Substitutions in a nanobody against an archaeal MarR family regulator

The target was a MarR family transcriptional regulator from unclassified Candidatus Bathyarchaeota, possibly a single domain of it: MHVIMTYGKDSFDRKLPEDFSLLCMLSNLGVTSRETALSSEEIAERIHLQTDSIARLITKLIDKGLVASIEVENIEKFYVTLDGVRRVLTLYS

The starting binder was a nanobody of 114 residues: QVQLQESGGGLVQAGGSLRLSCAASGSSIRFKLVGWYRQAPGKQREFVAISLLELSKYAGSVKGRFTISRDNAKNTVYLQMNSLEPEDTAVYYCNVLVGLTLYWGQGTQVTVSA

The site was largely helical. On the target, one stretch ran from S21 to T32 and included the polar S27 and N28. Another presented L82, V85, V88, L89 and Y92 and ended at S93, and residues near the N terminus lay alongside. The nanobody met this surface with its three CDR loops and part of its framework. Residues are numbered sequentially along each chain, not by an antibody scheme.

All structures and binding outcomes here were predicted by computation, not measured. Each candidate was compared with the parent sequence, meaning the best design up to that point.

The first candidate was L97F, in CDR3, after which predicted affinity was far lower. The binder's leucine had rested against target Y92. Phenylalanine might seem a natural partner for a tyrosine, but the variant could not be placed reliably on the target, so its contacts were unknown. The larger, rigid ring may have needed more room than was available.

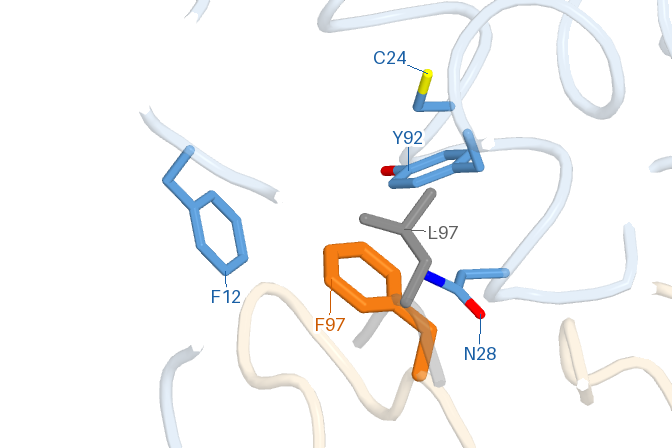
L97F with target F12, C24, N28 and Y92, showing the old side chain in gray, the new one in orange and target residues in blue, as in all the close-ups. The close-ups each come from a single predicted structure, whose polar contacts are dashed; some don't hold up in repeat predictions, and the text doesn't count them.

If I50L were made in CDR2, binding would probably be improved. Both side chains lay against target L89, Y92 and S93, although the pose shifted and binder L33 lost its contact with target V88. The list of partners did not explain the gain. Leucine branches one carbon farther from the backbone than isoleucine, and that shape may have fitted the same surface more comfortably. I50L entered the parent sequence.

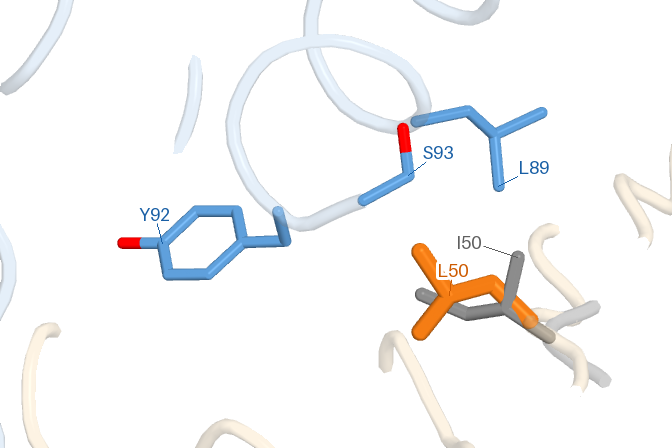
I50L with target L89, Y92 and S93.

The K57T variant, also in CDR2, was predicted to be a much weaker binder than the parent sequence. Lysine had both lain against target S93 and formed a hydrogen bond with it. Threonine only grazed target L89 and S93, and was presumably too short to do the same work. A new contact between binder W104 and target M5 did not compensate.

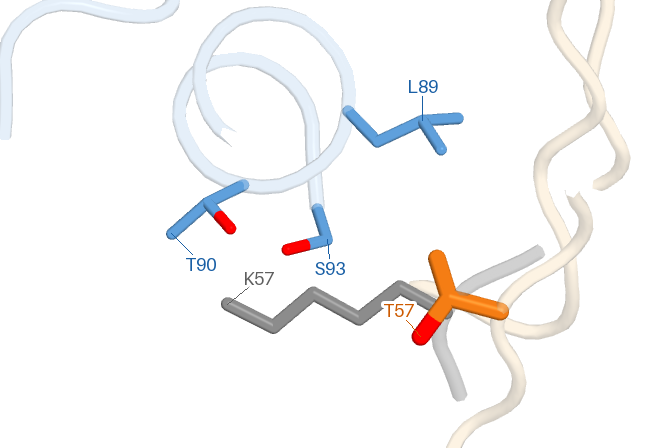
K57T with target L89, T90 and S93.

After K57N, computed affinity was likewise far lower. Asparagine kept a hydrogen bond to target S93 but no longer lay against it, while binder L100 picked up target M5. A hydrogen bond alone was thus not enough. Taken together, the two substitutions suggested that lysine's long chain or its positive charge mattered, and lysine stayed.

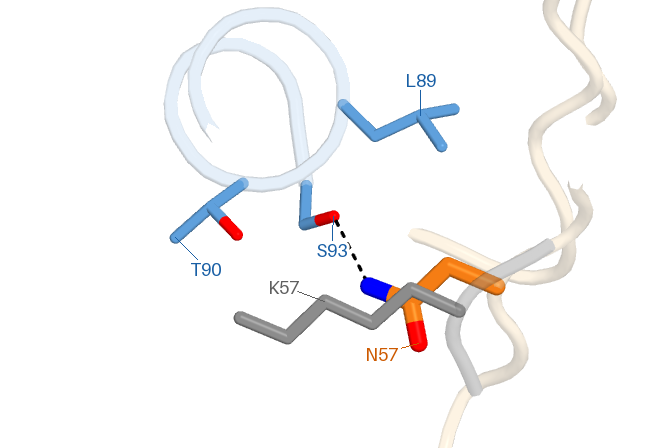
K57N with target L89, T90 and S93.

With L102P in CDR3, binding would be expected to improve. Leucine had touched target Y92, and its backbone had formed a hydrogen bond with the backbone of target D10. Proline gave up both and settled against target F12. The pose shifted, and binder N95 and L97 also reached that phenylalanine. Proline restricts the backbone and offers a compact nonpolar ring, so it may have held the loop in a shape that gathered around F12. L102P was carried forward with I50L.

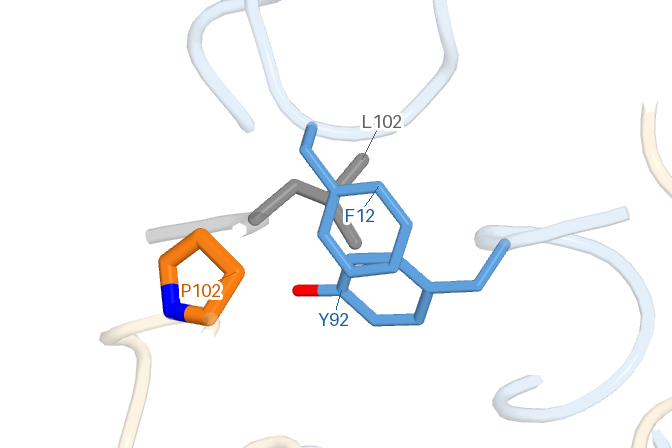
L102P with target F12 and Y92.

The N95E variant, at the base of CDR3, was modelled as a far weaker binder than this new parent sequence. Asparagine had rested on target F12. Glutamate touched target S11 and F12 and formed a hydrogen bond to the F12 backbone. In the shifted pose, binder L33 and L50 gained F12 and binder Y37 gained target S11, while binder W104 lost F12. The added contacts did not account for the decline. One possibility was the cost of stripping water from a charged group beside an aromatic ring.

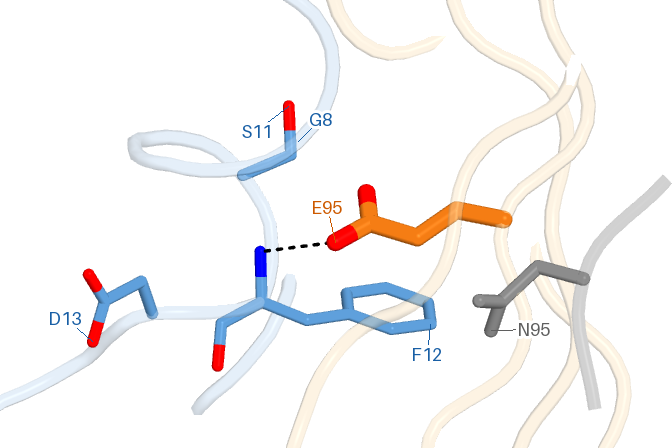
N95E with target G8, S11, F12 and D13.

After L52R in CDR2, predicted affinity fell steeply. The binder's leucine had sat against target V85, V88 and L89, a nonpolar patch on a helix. No dependable arrangement of the complex emerged with arginine, so any explanation was tentative. Its long chain and broad guanidinium group may have been too much to fit there.

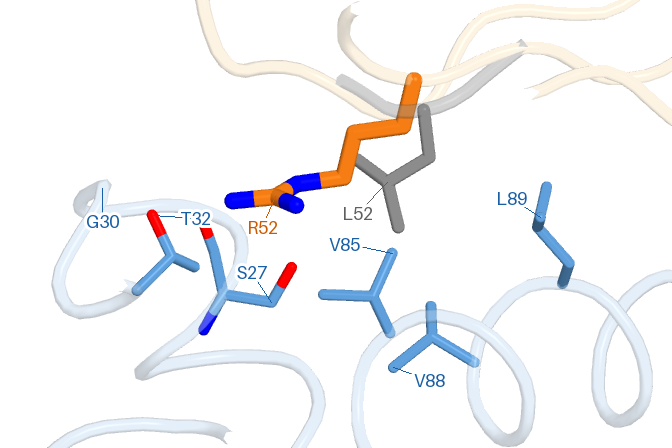
L52R laid onto the parent sequence's pose, with target S27, G30, T32, V85, V88 and L89.

If L50P were made, binding would probably be severely compromised. Binder L50 had covered target L89, Y92 and S93, whereas the proline variant found no convincing position on the target. Proline has less reach than leucine and lacks a backbone NH, so it may also have disturbed the strand leading into CDR2. A residue that suited position 102 did not transfer to this setting.

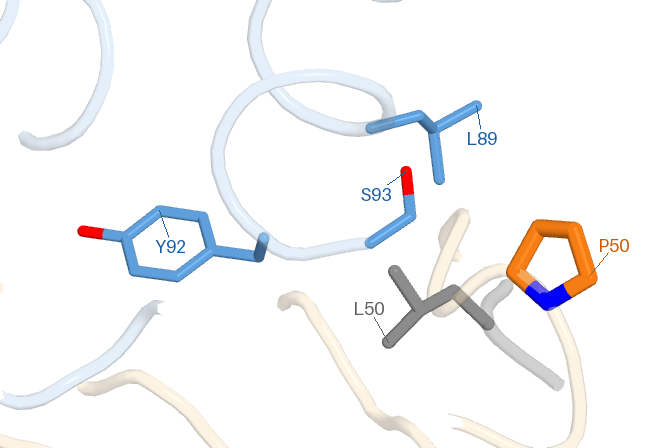
L50P laid onto the parent sequence's pose, with target L89, Y92 and S93.

The L52Y variant was predicted to bind much more weakly than the parent sequence. As with arginine, its placement was too uncertain to show what replaced leucine's contacts with target V85, V88 and L89. Tyrosine is uncharged, so charge could not explain both results. What the two residues shared was a large, flat group, which pointed to limited space.

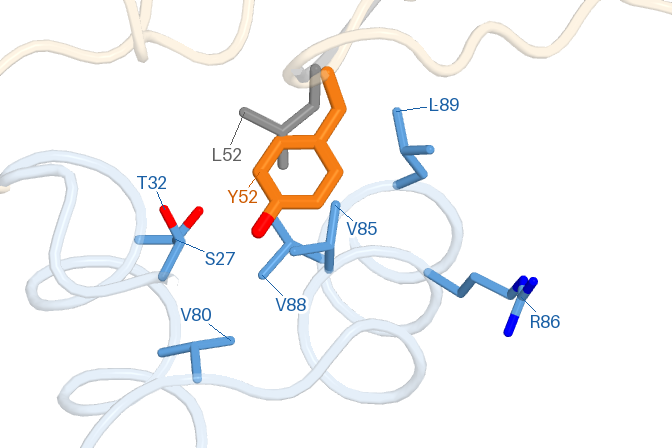
L52Y laid onto the parent sequence's pose, with target S27, T32, V80, V85, R86, V88 and L89.

After L33Y in CDR1, modelled affinity was far lower. Leucine had leaned on target Y92. Tyrosine instead lay against target S27 and N28, with a hydrogen bond to S27, and the nanobody adopted a different pose. The ring probably could not occupy leucine's place, and the new hydrogen bond did not make up for the rearrangement.

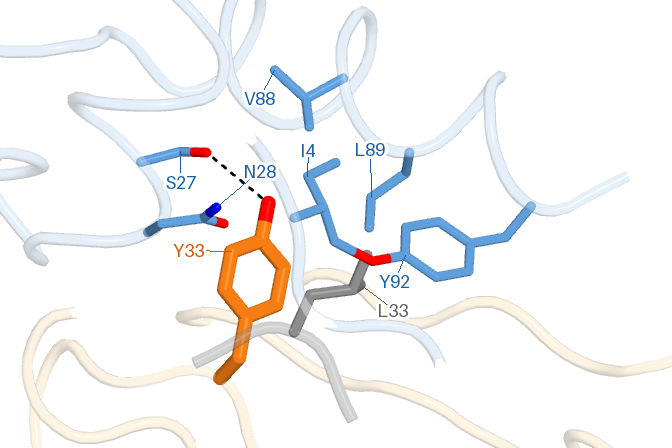
L33Y with target I4, S27, N28, V88, L89 and Y92.

If V98S were made in CDR3, binding would probably be about the same. Valine only brushed target N28, and so did serine. A side chain so little involved could apparently change from nonpolar to polar at little cost. With nothing gained, the parent sequence kept valine.

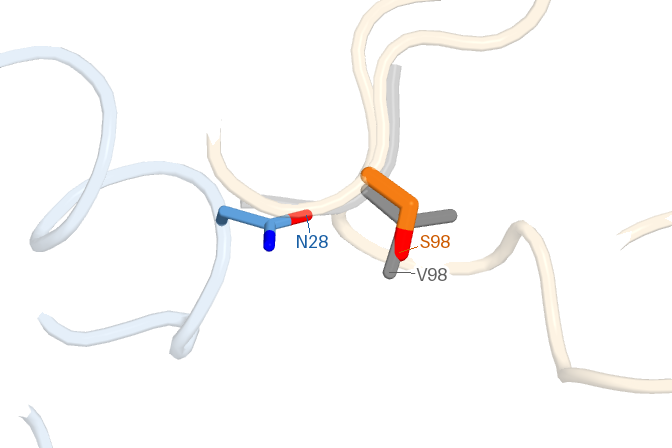
V98S with target N28.

The L55R variant, in CDR2, was a far weaker binder than the parent sequence in the prediction. Leucine had lain across target L82, V85 and L89, and the arginine variant yielded no trustworthy pose. A plausible reading was that a charged side chain made a poor cover for these aliphatic residues, especially with the positive target R86 nearby.

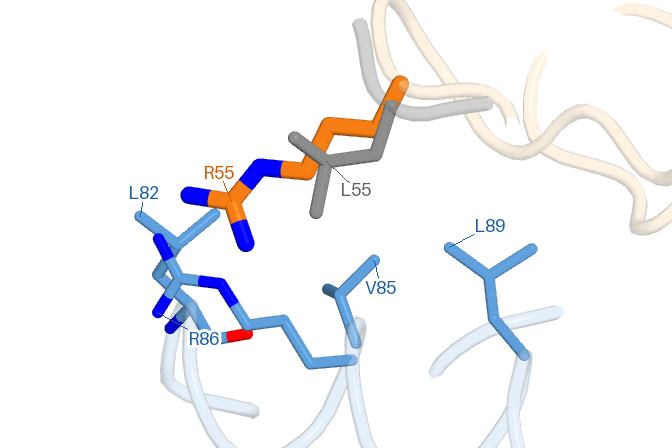
L55R laid onto the parent sequence's pose, with target L82, V85, R86 and L89.

After S51R, also in CDR2, computed affinity was essentially unchanged. Serine and arginine each made only glancing contact with target L89. The extra bulk probably pointed away from the interface, which would explain why arginine was tolerated here but not at neighboring position 52. The substitution was not kept.

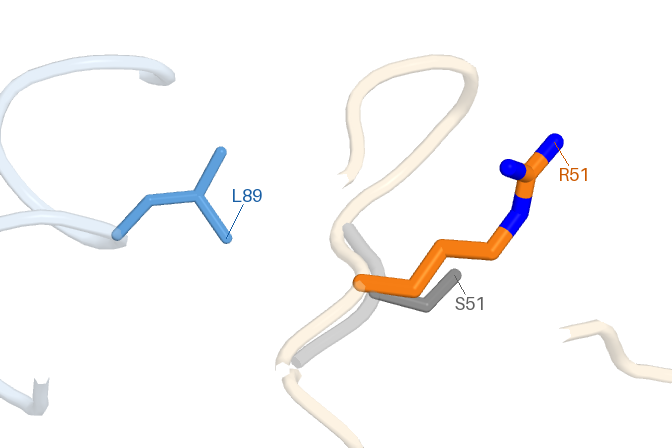
S51R with target L89.

With L52K, binding would be expected to stay about the same. Lysine preserved leucine's contacts with target V85, V88 and L89. It also reached target S27, forming hydrogen bonds with its side chain and backbone and with target N28. Elsewhere, the backbone of binder L33 bonded to N28 and binder L55 met target R86, while binder K32 lost N28. A slender, flexible chain evidently fitted, but the cost of partly burying its charge may have cancelled the benefit. Leucine remained in the parent sequence.

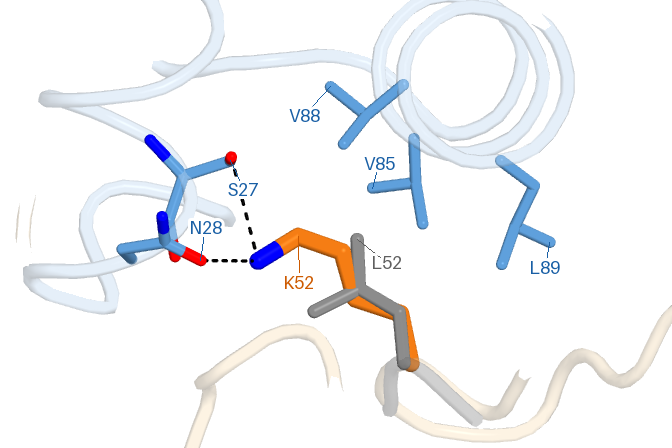
L52K with target S27, N28, V85, V88 and L89.

The L52Q variant was predicted to be a stronger binder than the parent sequence. Glutamine kept leucine's contact with target V85, gave up V88 and L89, and lay against target S27, with hydrogen bonds to S27 and N28. Binder F31 gained target L29, and the backbone of binder L33 bonded to N28. Binder L55 exchanged target L89 for R86, and binder R45 lost a salt bridge to target D10.

Position 52 therefore appeared to lie on a boundary between nonpolar and polar surface. Glutamine could plausibly serve both sides without the bulk of arginine or tyrosine, or the charge of lysine. L52Q joined I50L and L102P in the parent sequence.

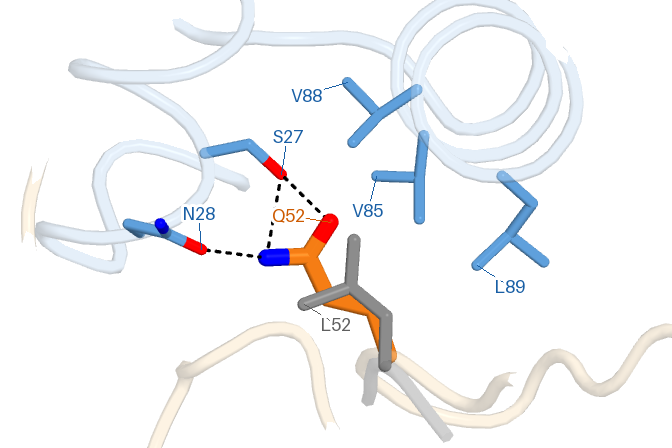
L52Q with target S27, N28, V85, V88 and L89.

After L55H, predicted affinity was much lower. Leucine in this parent sequence touched target L82, V85 and R86, and histidine retained only V85. Its flat, polar ring seemed to cover the helix less well. Along with the arginine result, this argued for an aliphatic side chain at binder position 55.

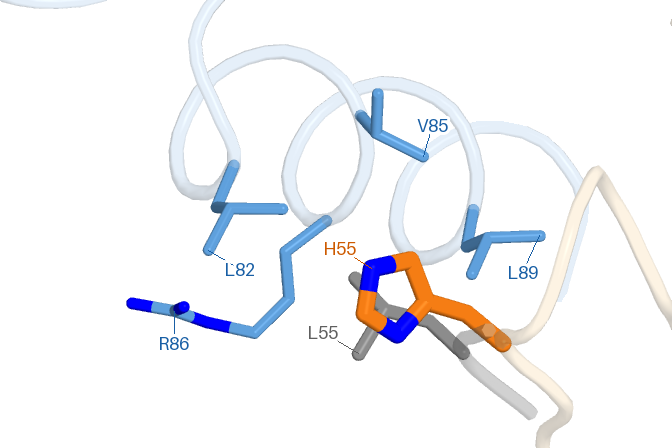
L55H with target L82, V85, R86 and L89.

If L97Q were made, binding would probably be heavily compromised. Leucine contacted both target F12 and Y92, and its backbone formed a hydrogen bond to target N28. Glutamine kept only Y92. The pose shifted, pulling binder F31 off target L29 and G30, and binder K32 off N28. New contacts from binder Q52 to the target S27 backbone and from binder K57 to target T90 did not offset this. With phenylalanine also disfavored, the position seemed to need a nonpolar residue of moderate size.

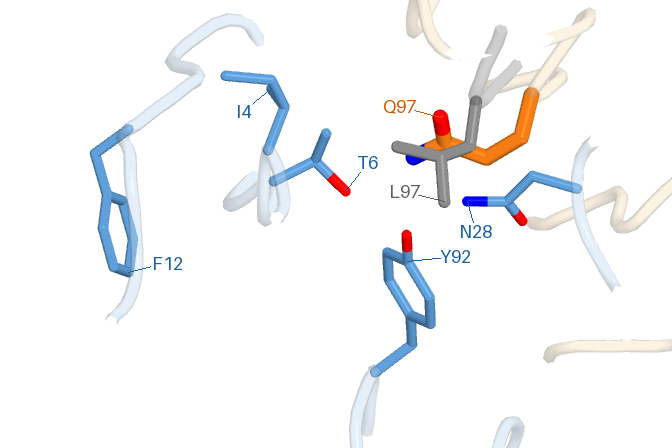
L97Q with target I4, T6, F12, N28 and Y92.

The K32H variant, in CDR1, was modelled as a weaker binder than the parent sequence. Both side chains touched target N28, so the local contact did not explain the drop. Elsewhere, binder L33 gained target L89, but binder Q52 no longer lay against target S27, binder K57 left L89, and the backbone of binder L97 lost its hydrogen bond to N28. The stiffer histidine may have unsettled the surrounding contacts, and it was not adopted.

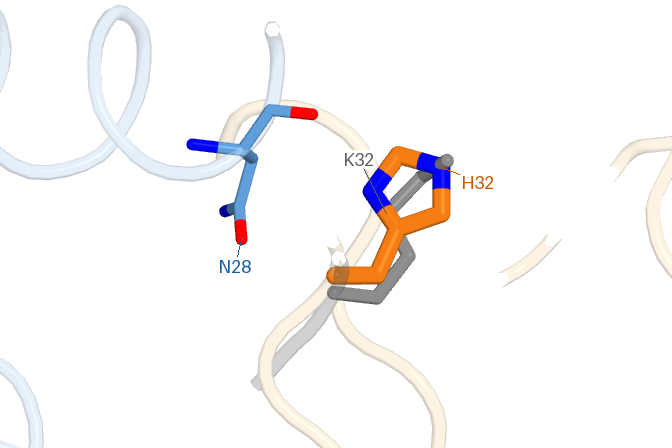
K32H with target N28.

The best design overall was I50L/L52Q/L102P. It was predicted to bind far better than the starting nanobody, and its interface was modelled with confidence. Its sequence was: QVQLQESGGGLVQAGGSLRLSCAASGSSIRFKLVGWYRQAPGKQREFVALSQLELSKYAGSVKGRFTISRDNAKNTVYLQMNSLEPEDTAVYYCNVLVGLTPYWGQGTQVTVSA

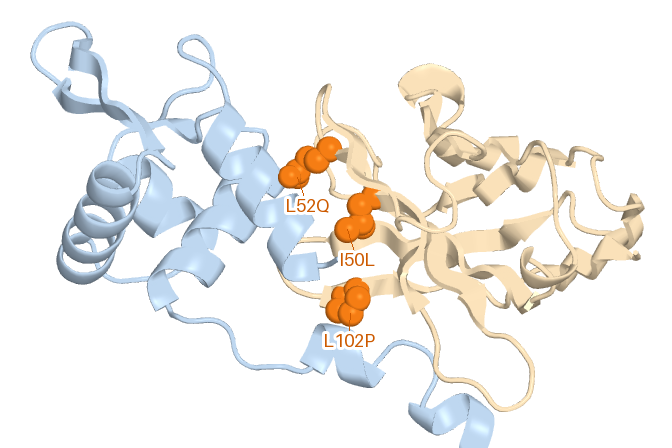
The final complex, with the target in pale blue, the binder in pale orange and the side chains that differ from the start as orange spheres.

For this target, the predictions favored medium-sized aliphatic side chains over the nonpolar surface. Leucine suited binder position 33 against target V88 and Y92, position 50 against target L89, Y92 and S93, position 55 against target L82, V85 and R86, and position 97 against target F12 and Y92. Proline was favored at binder position 102, where it joined N95, L97, Y37 and W104 around target F12.

Polar groups were favored where they had suitable partners and reach. Glutamine at binder position 52 engaged target S27 and N28, and the backbone of binder L33, L97 and G99 also bonded to N28. Lysine was preferred at binder position 57, reaching target S93, and at position 32, beside target N28. Binder positions 51 and 98 made little contact and tolerated the substitutions tried.

The predictions argued against aromatic rings at binder positions 32, 33, 52, 55 and 97, arginine at 52 and 55, proline at 50, glutamate at 95, glutamine at 97 and short polar residues at 57. Added hydrogen bonds were no guarantee of a predicted gain, and seemed to help only when the surrounding fit was preserved.